Designing a minibinder against a YbjN domain protein

A tryptophan on a loop of the YbjN domain-containing protein from Tessaracoccus sits beside a strand edge and a helix, and together they form the site approached by a 73-residue minibinder. All structures and binding effects here are computed, with outcomes judged by scoring the predicted interfaces rather than by experiment.

Target sequence: MASWDELKAFVHREWNATDLDDNNLQLVFELPSLRSQAVVVEHASNEEADWVKFKSAIGQLSEIDLWTAAEALSRKVVGGIIVEEGYVVVVSAMPLANVDRTDIIETMFRITSIADELENQFLGTDSI

Starting binder: GLQELHDSLKEAVEEAEEEDREFTIEEYADELIDYARENDKDILFVIRLKDGSVYFILVGKNIVSHREFSENQ

Co-folded model of the target and the binder:
């Protein structure tokens, strides 16, 4: 993929993505347990650089122990944690130039697996 | 439905593990994609194995991908 438009076309072809706005796609993966996992794919660019971010929220900051989440993530090869609008969000970002289909698929796997694992860890310790 | 697919996939993955062979998703790919298309849904299957590893299967309209994760992945 050489452009955001090409990346969007590929994602819409492979999955049931929703355009949130010009720069944000949302995917929602259903799980058999009646849970779902949302992933936002964001075009983050300026005049000198084009980036794409894959983001998946794992819970509200008021409900998530950031120290525990950071320790769990330190045992994984990829990903970062940010706080965005009161949510704890796992993120992976890459330059858009020369991103190919394999990169998108692999990142989708990594973001969903990390997010699910972290949510499962908190569900096991939370009485919600 | 989705739980029936999960149970079938779990049985197949567990059988392959017991026989010490690699699970191959190709036998299920068409069925999984058809389900995703018929329901307009993307799907994540999470299959937890006896040894603590986890098998992920990601299904979309034209793609089925799977990966096995151990504690160090």
């Amino acid at each position: 993929m050489a452009s955001w438009d090409e990346l969007k076309a590929f994602v819409h072809r492979e999955w049931n993505a929703t355009d949130l706005d010009d720069n944000n796609l949302q995917l929602v993966f259903e799980l058999p347990s009646l849970r779902s996992q949302a992933v936002v794919v964001e075009h983050a660019s300026n005049e000198e650089a084009d980036w794409v971010k894959f983001k998946s929220a794992i819970g509200q900051l008021s409900e998530i122990d950031l120290w525990t989440a950071a320790e769990a993530l330190s045992r994984k090869v990829v990903g970062g944690i940010i706080v965005e609008e009161g949510y704890v969000v796992v993120v992976s970002a890459m330059p858009l130039a020369n991103v190919d289909r394999t990169d998108i698929i692999e990142t989708m796997f990594r973001i969903t697996s990390i997010a699910d694992e972290l949510e499962n860890q908190f569900l096991g310790t939370d009485s919600i | 439905g989705l739980q029936e697919l999960h149970d079938s996939l779990k049985e197949a993955v567990e059988e392959a593990e017991e026989e010490d062979r690699e699970f191959t998703i190709e036998e299920y790919a068409d069925e999984l994609i058809d389900y995703a298309r018929e329901n307009d849904k993307d799907i994540l299957f999470v299959i937890r194995l006896k040894d603590g590893s986890v098998y992920f299967i990601l299904v979309g309209k034209n793609i089925v991908s799977h990966r096995e994760f151990s504690e160090n992945q």

Each variant is made from the running best and compared with it.

What happens on mutating binder lysine 61 to proline, in a loop that hydrogen-bonds to the backbone of target His12, Glu14 and Trp15? The variant scores below the starting design and is dropped. Proline still rests against target Glu14, Trp15 and Asn16, but the hydrogen bonds vanish, probably because its ring removes the backbone NH and constrains the loop.

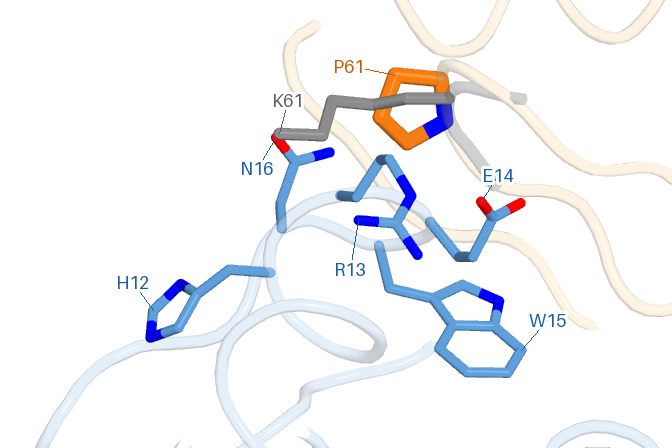
Binder lysine 61 to proline beside target His12 to Asn16, with the old side chain gray, the new one orange and target residues blue. These views use one predicted model apiece and draw its polar contacts as dashes; the text counts only contacts that most of the models share.

What about aspartate 42 to asparagine, where the binder's first strand pairs with target Glu30, touches Trp15 and Phe29, and hydrogen-bonds to Asn16? The predicted effect is positive, and this becomes the running best. Asparagine gives up the bond to the target's Asn16 side chain but adds one to the Val28 backbone, while binder Lys41 and Asn62 gain backbone bonds. A neutral amide, able to donate hydrogen bonds, likely suits this strand edge better than a carboxylate.

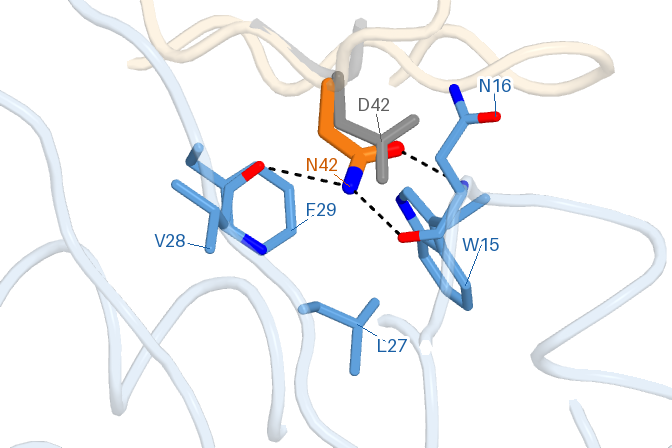
Aspartate 42 to asparagine, with target Trp15, Asn16, Val28 and Phe29.

How does asparagine 42 to tryptophan fare, replacing the binder amide that bonds to the backbone of target Asn16 and Val28? The result is a large predicted loss, so Asn42 stays. The calculation cannot place this binder reliably, and new contacts cannot be assigned. The bulky ring probably does not fit where the strands meet.

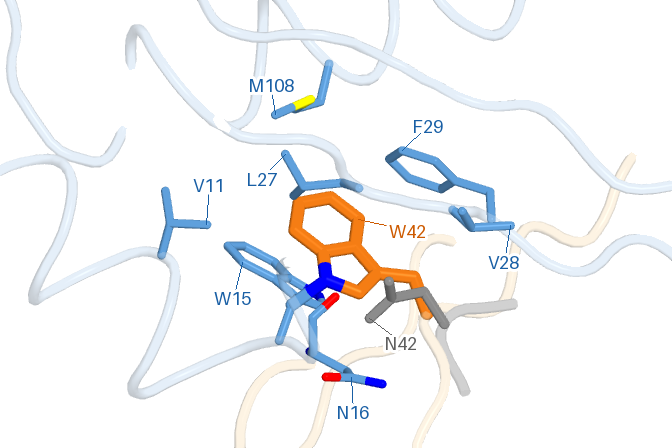
Asparagine 42 to tryptophan, with target Trp15, Asn16, Val28, Phe29 and Met108.

What follows from aspartate 40 to histidine together with phenylalanine 56 to tyrosine, when the first binder residue grazes target Asn16 and the second lies against Phe109 and Ser113? The pair scores level with the running best and is not kept. Both replacements make the same contacts as before, and the added hydroxyl finds no evident partner.

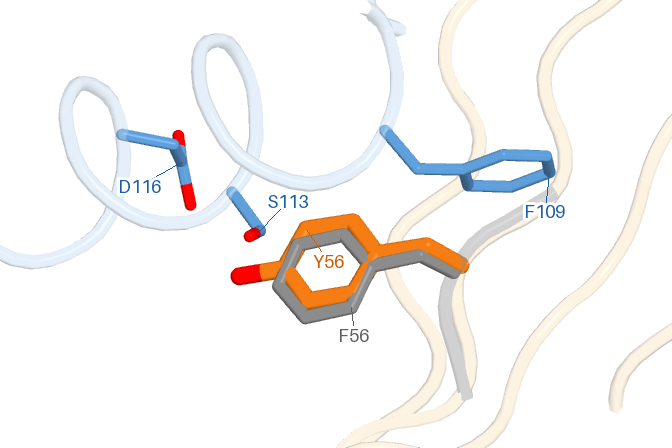
Phenylalanine 56 to tyrosine, with target Phe109, Ser113 and Asp116.

What does asparagine 72 to phenylalanine do in a binder loop that has no lasting contact with the target? The predicted effect is neutral, and Asn72 remains. The ring also fails to engage the target, so its greasy surface presumably goes unused.

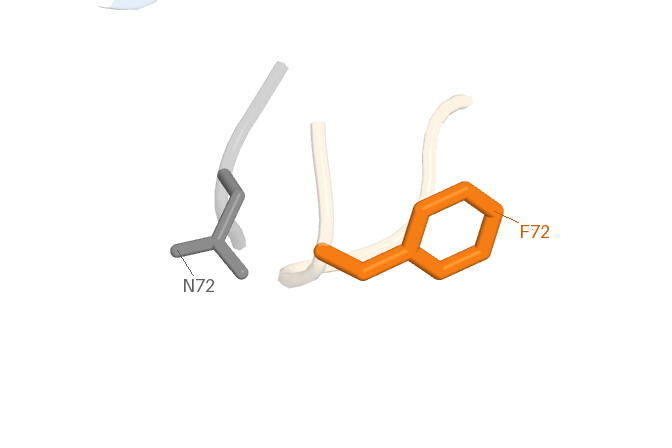
Asparagine 72 to phenylalanine, with no target residue near enough to draw.

How does the calculation treat valine 59 to isoleucine, on the binder's second strand and just brushing target Trp15 and Phe29? It favors neither version, so valine stays. Isoleucine remains at the margin, and new contacts from binder Leu2 to target Leu31 and binder Phe56 to target Asp116 bring no evident benefit.

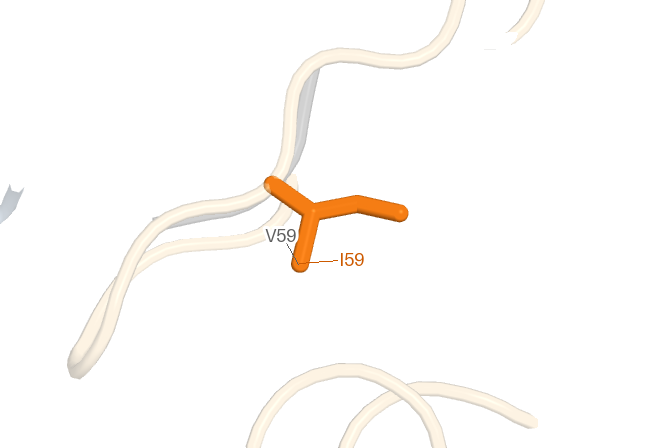
Valine 59 to isoleucine, with no target residue within drawing range.

What comes of glutamine 73 to glutamate, at the binder's tip, which skims target Lys76 and Glu117? The variant ties with the running best and is set aside. Glutamate holds no contact, suggesting that this end contributes little.

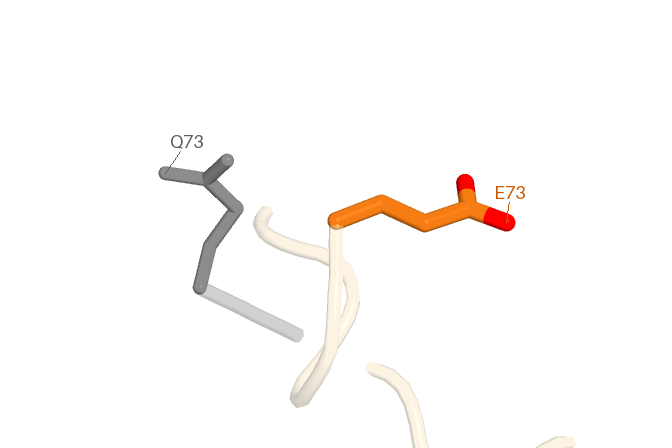
Glutamine 73 to glutamate, with the old binder laid onto the new pose and no target residue close enough to show.

What is the effect of leucine 2 to methionine, where the binder's first helix leans on target Pro32? There is no predicted gain or loss, and leucine is retained. Methionine also reaches target Glu30 and Leu31, but its flexibility may offset the wider contact.

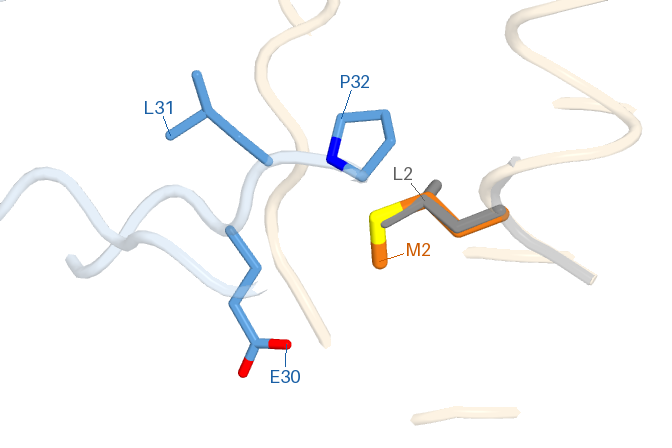
Leucine 2 to methionine, with target Glu30, Leu31 and Pro32.

And glutamine 3 to lysine, at a binder position only lightly touching target Pro32? The prediction is essentially unchanged, so Gln3 stays. Lysine settles on no target partner and probably faces solvent, while binder Phe56 picks up target Asp116.

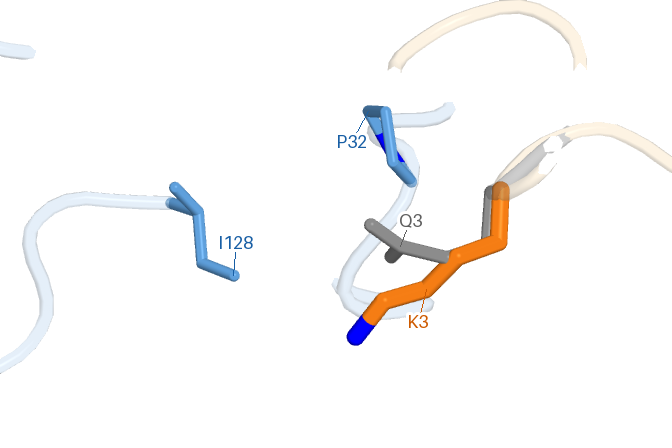
Glutamine 3 to lysine, with target Pro32 and Ile128.

What happens when histidine 6 to tyrosine accompanies arginine 67 to glutamate? Binder His6 rests on target Pro32, while binder Arg67 touches target Phe109 and forms a salt bridge with Glu106, close to the like-charged Arg110. The pair is favored by the calculation and becomes the running best. Tyr6 keeps the proline contact, and Glu67 stays against Phe109 while bridging to Arg110. Turning repulsion into attraction is a plausible cause, though neither mutation is tested alone.

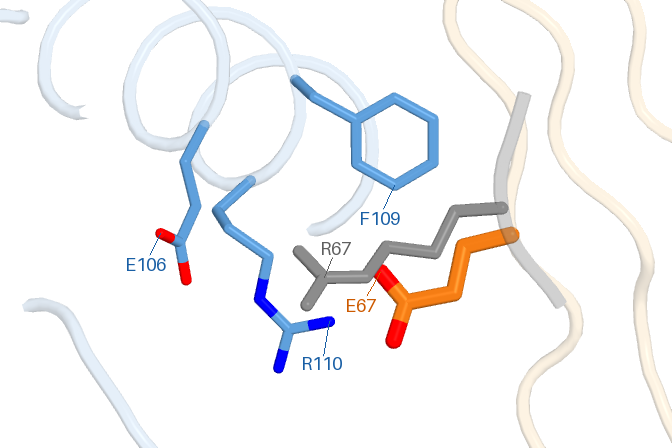
Arginine 67 to glutamate, with target Glu106, Phe109 and Arg110.

How does isoleucine 43 to valine compare, at a binder strand position that grazes target Phe29 and Glu30? It scores about the same and is not adopted. Valine keeps those faint contacts, and binder Leu2 reaches target Glu30. The missing methyl group apparently matters little.

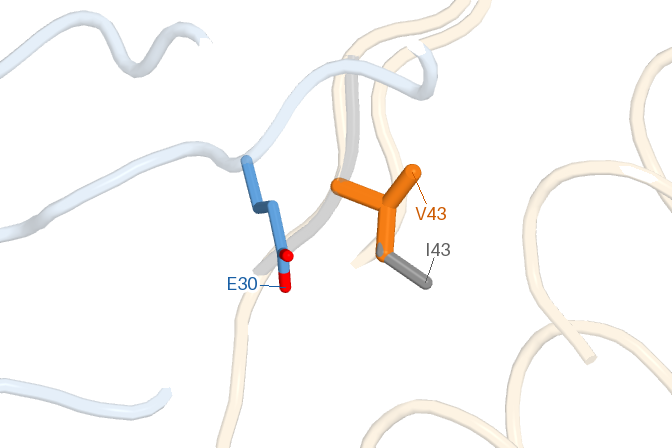
Isoleucine 43 to valine, with target Glu30.

What results from phenylalanine 69 to leucine, where the binder's third strand meets target Phe109 and Arg110? The predicted effect is negligible, and Phe69 stays. Leucine loses both contacts, and binder Glu67 sits near the like-charged target Glu106. The contacts do not explain why this costs nothing.

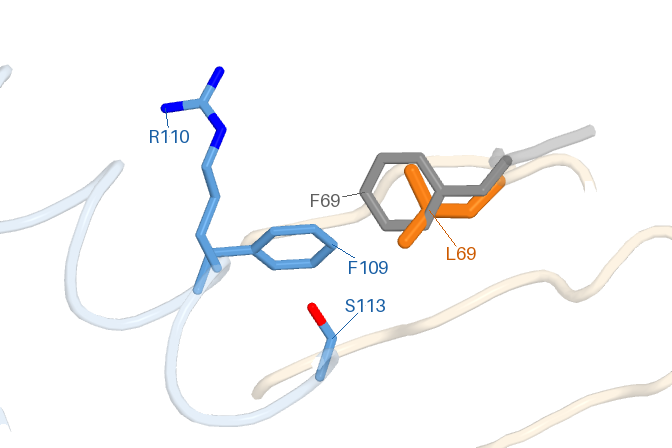
Phenylalanine 69 to leucine, with target Phe109, Arg110 and Ser113.

What about aspartate 40 to glutamine, in the binder loop that brushes target Asn16? The variant is level with the running best and is left behind. Glutamine makes the same slight contact, so charge here seems unimportant.

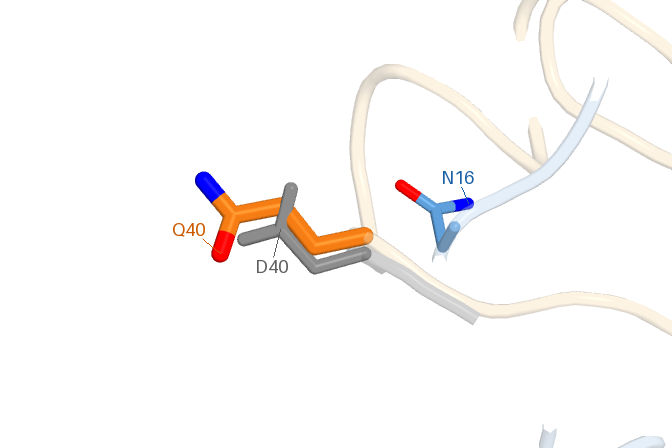
Aspartate 40 to glutamine, with target Asn16.

How do tyrosine 6 to alanine and leucine 58 to glutamine fare together, with binder Tyr6 on target Pro32 and binder Leu58 among target Phe29, Met108, Phe109 and Thr112? The calculation has no preference, and neither is kept. Alanine still touches the proline. Glutamine stays in the hydrophobic patch and hydrogen-bonds to target Trp15, Thr112 and the Met108 backbone, which may repay the cost of burying an amide. Binder Lys41 loses its bond to target Asn16.

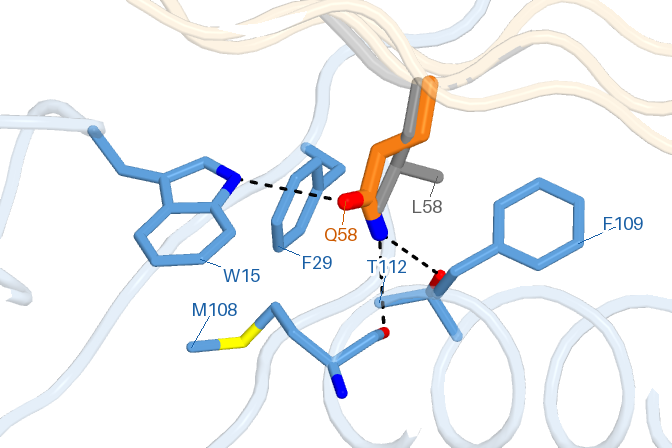
Leucine 58 to glutamine, with target Trp15, Phe29, Met108, Phe109 and Thr112.

What does tyrosine 6 to phenylalanine change, where the binder ring lies on target Pro32? The predicted effect is again neutral, so tyrosine remains. Phenylalanine makes the same contact, suggesting that the hydroxyl is dispensable.

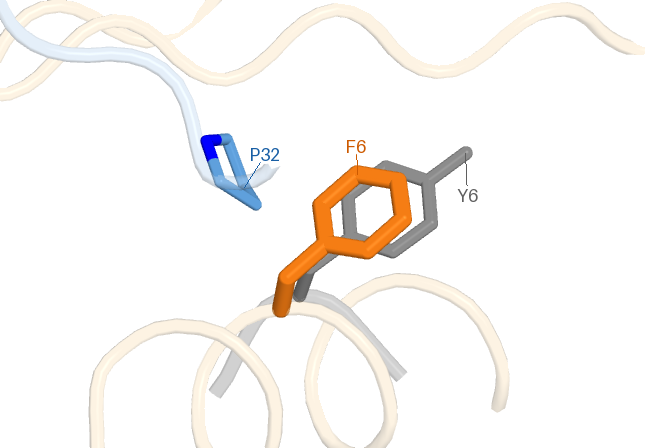
Tyrosine 6 to phenylalanine, with target Pro32.

What follows from leucine 44 to lysine, at a binder residue that pairs its backbone with target Glu30 and touches Leu31 and Asp116? This is disfavored by the calculation, and Leu44 stays. Lysine keeps the pairing and the Leu31 contact and hydrogen-bonds to target Gln37 and the Thr112 backbone, but forms no salt bridge with Asp116. Those bonds probably cannot pay for a partly buried charge.

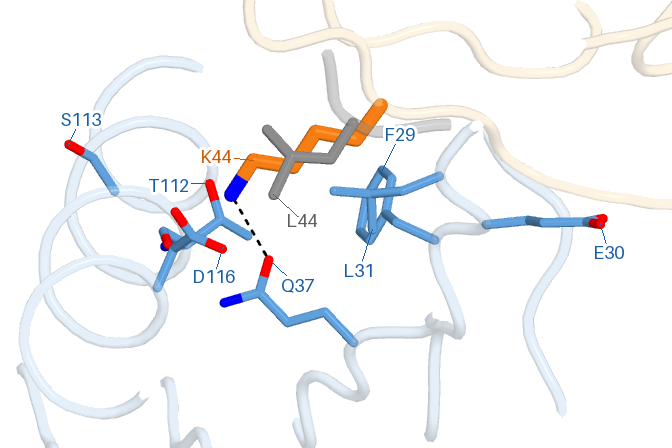
Leucine 44 to lysine, with target Glu30, Leu31, Gln37, Thr112 and Asp116.

What comes of phenylalanine 56 to methionine with asparagine 62 to histidine? Binder Phe56 lies against target Phe109 and Ser113, and binder Asn62 bonds to the backbone of target Arg13 and Glu14. The pair makes no appreciable predicted difference and is not carried forward. Methionine adds contact with Asp116, while histidine trades the Arg13 bond for one to the Glu14 side chain. Small gains and losses elsewhere may cancel.

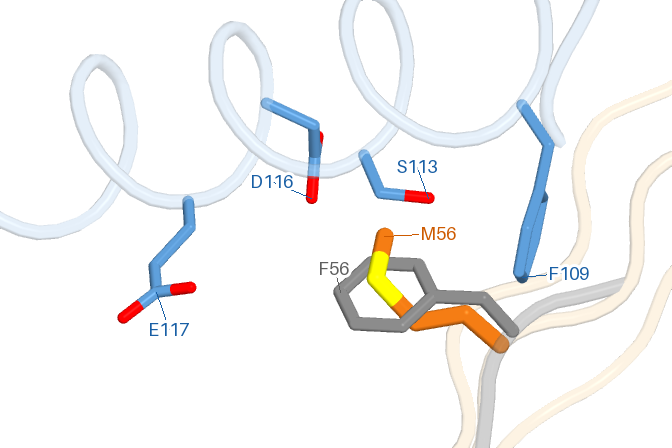
Phenylalanine 56 to methionine, with target Phe109, Ser113, Asp116 and Glu117.

What happens with arginine 48 to lysine plus glutamate 67 to valine, when binder Arg48 only skims target Asn120 and binder Glu67 touches target Phe109 and bridges to Arg110? The predicted effect is negative, and both are discarded. Lysine holds no contact, and valine keeps only Phe109. The lost salt bridge is the likelier cause, although the two mutations are not separated.

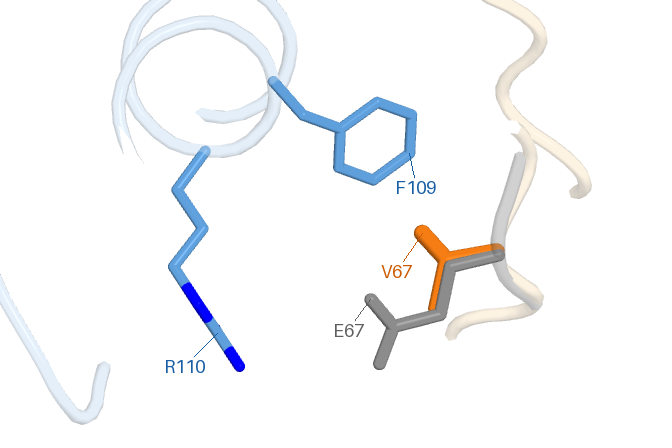
Glutamate 67 to valine, with target Phe109 and Arg110.

How does valine 46 to proline fare, on the binder's first strand, in glancing contact with target Leu31 and Asp116? It scores above the running best and replaces it. Proline sits firmly against Leu31. Binder Leu2 shifts from target Pro32 to Glu30 and Leu31, and binder Gln3 bonds to the backbone of target Ser33. The ring may shape the strand for a closer fit, at a position with no backbone bond to the target to lose.

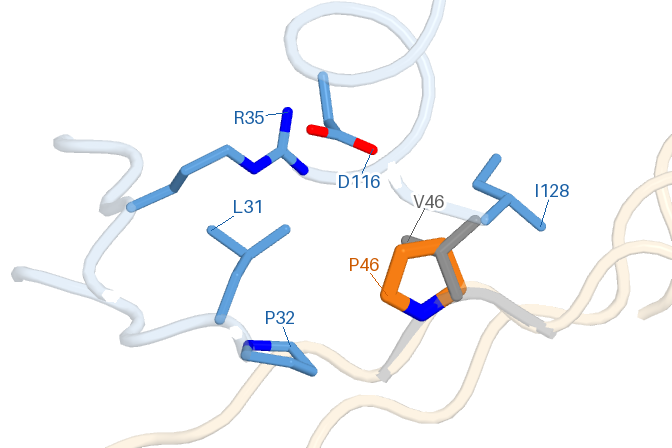
Valine 46 to proline, with target Leu31, Pro32, Arg35, Asp116 and Ile128.

The overall best carries Tyr6, Asn42, Pro46 and Glu67. It scores far above the starting design, and its interface is predicted with confidence.

Final binder: GLQELYDSLKEAVEEAEEEDREFTIEEYADELIDYARENDKNILFPIRLKDGSVYFILVGKNIVSHEEFSENQ

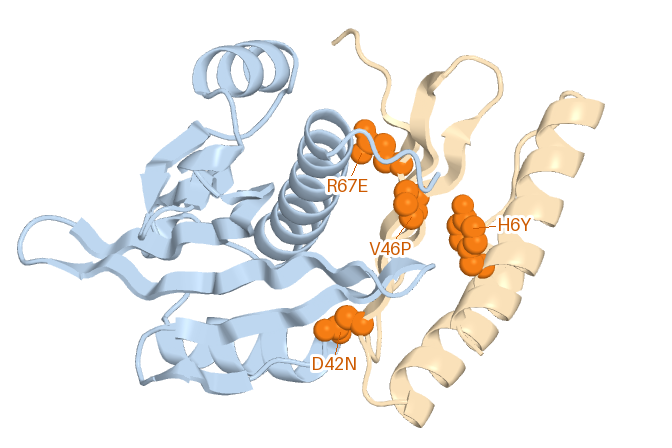
The whole final complex, with the target pale blue, the binder pale orange and side chains that differ from the start as orange spheres.

The predictions favor a binder that pairs a strand with the target's edge at Glu30. They prefer a small neutral amide at binder position 42, bonding to the target backbone at Asn16 and Val28, with nonpolar Leu44 and compact Pro46 against target Leu31. The binder loop at positions 61 and 62 should stay free to hydrogen-bond with the target backbone around Glu14.

Along the target helix, binder positions 56 and 58 cover Phe109 and accept some variety in the paired mutations tried. An acid at binder position 67 appears to suit target Arg110, although that evidence also comes from pairs. Binder positions 3, 40, 43, 59, 72 and 73 are indifferent to the substitutions tested. The calculations argue against a bulky ring at binder position 42, lysine at 44, proline at 61 and, less certainly, giving up the charge at 67.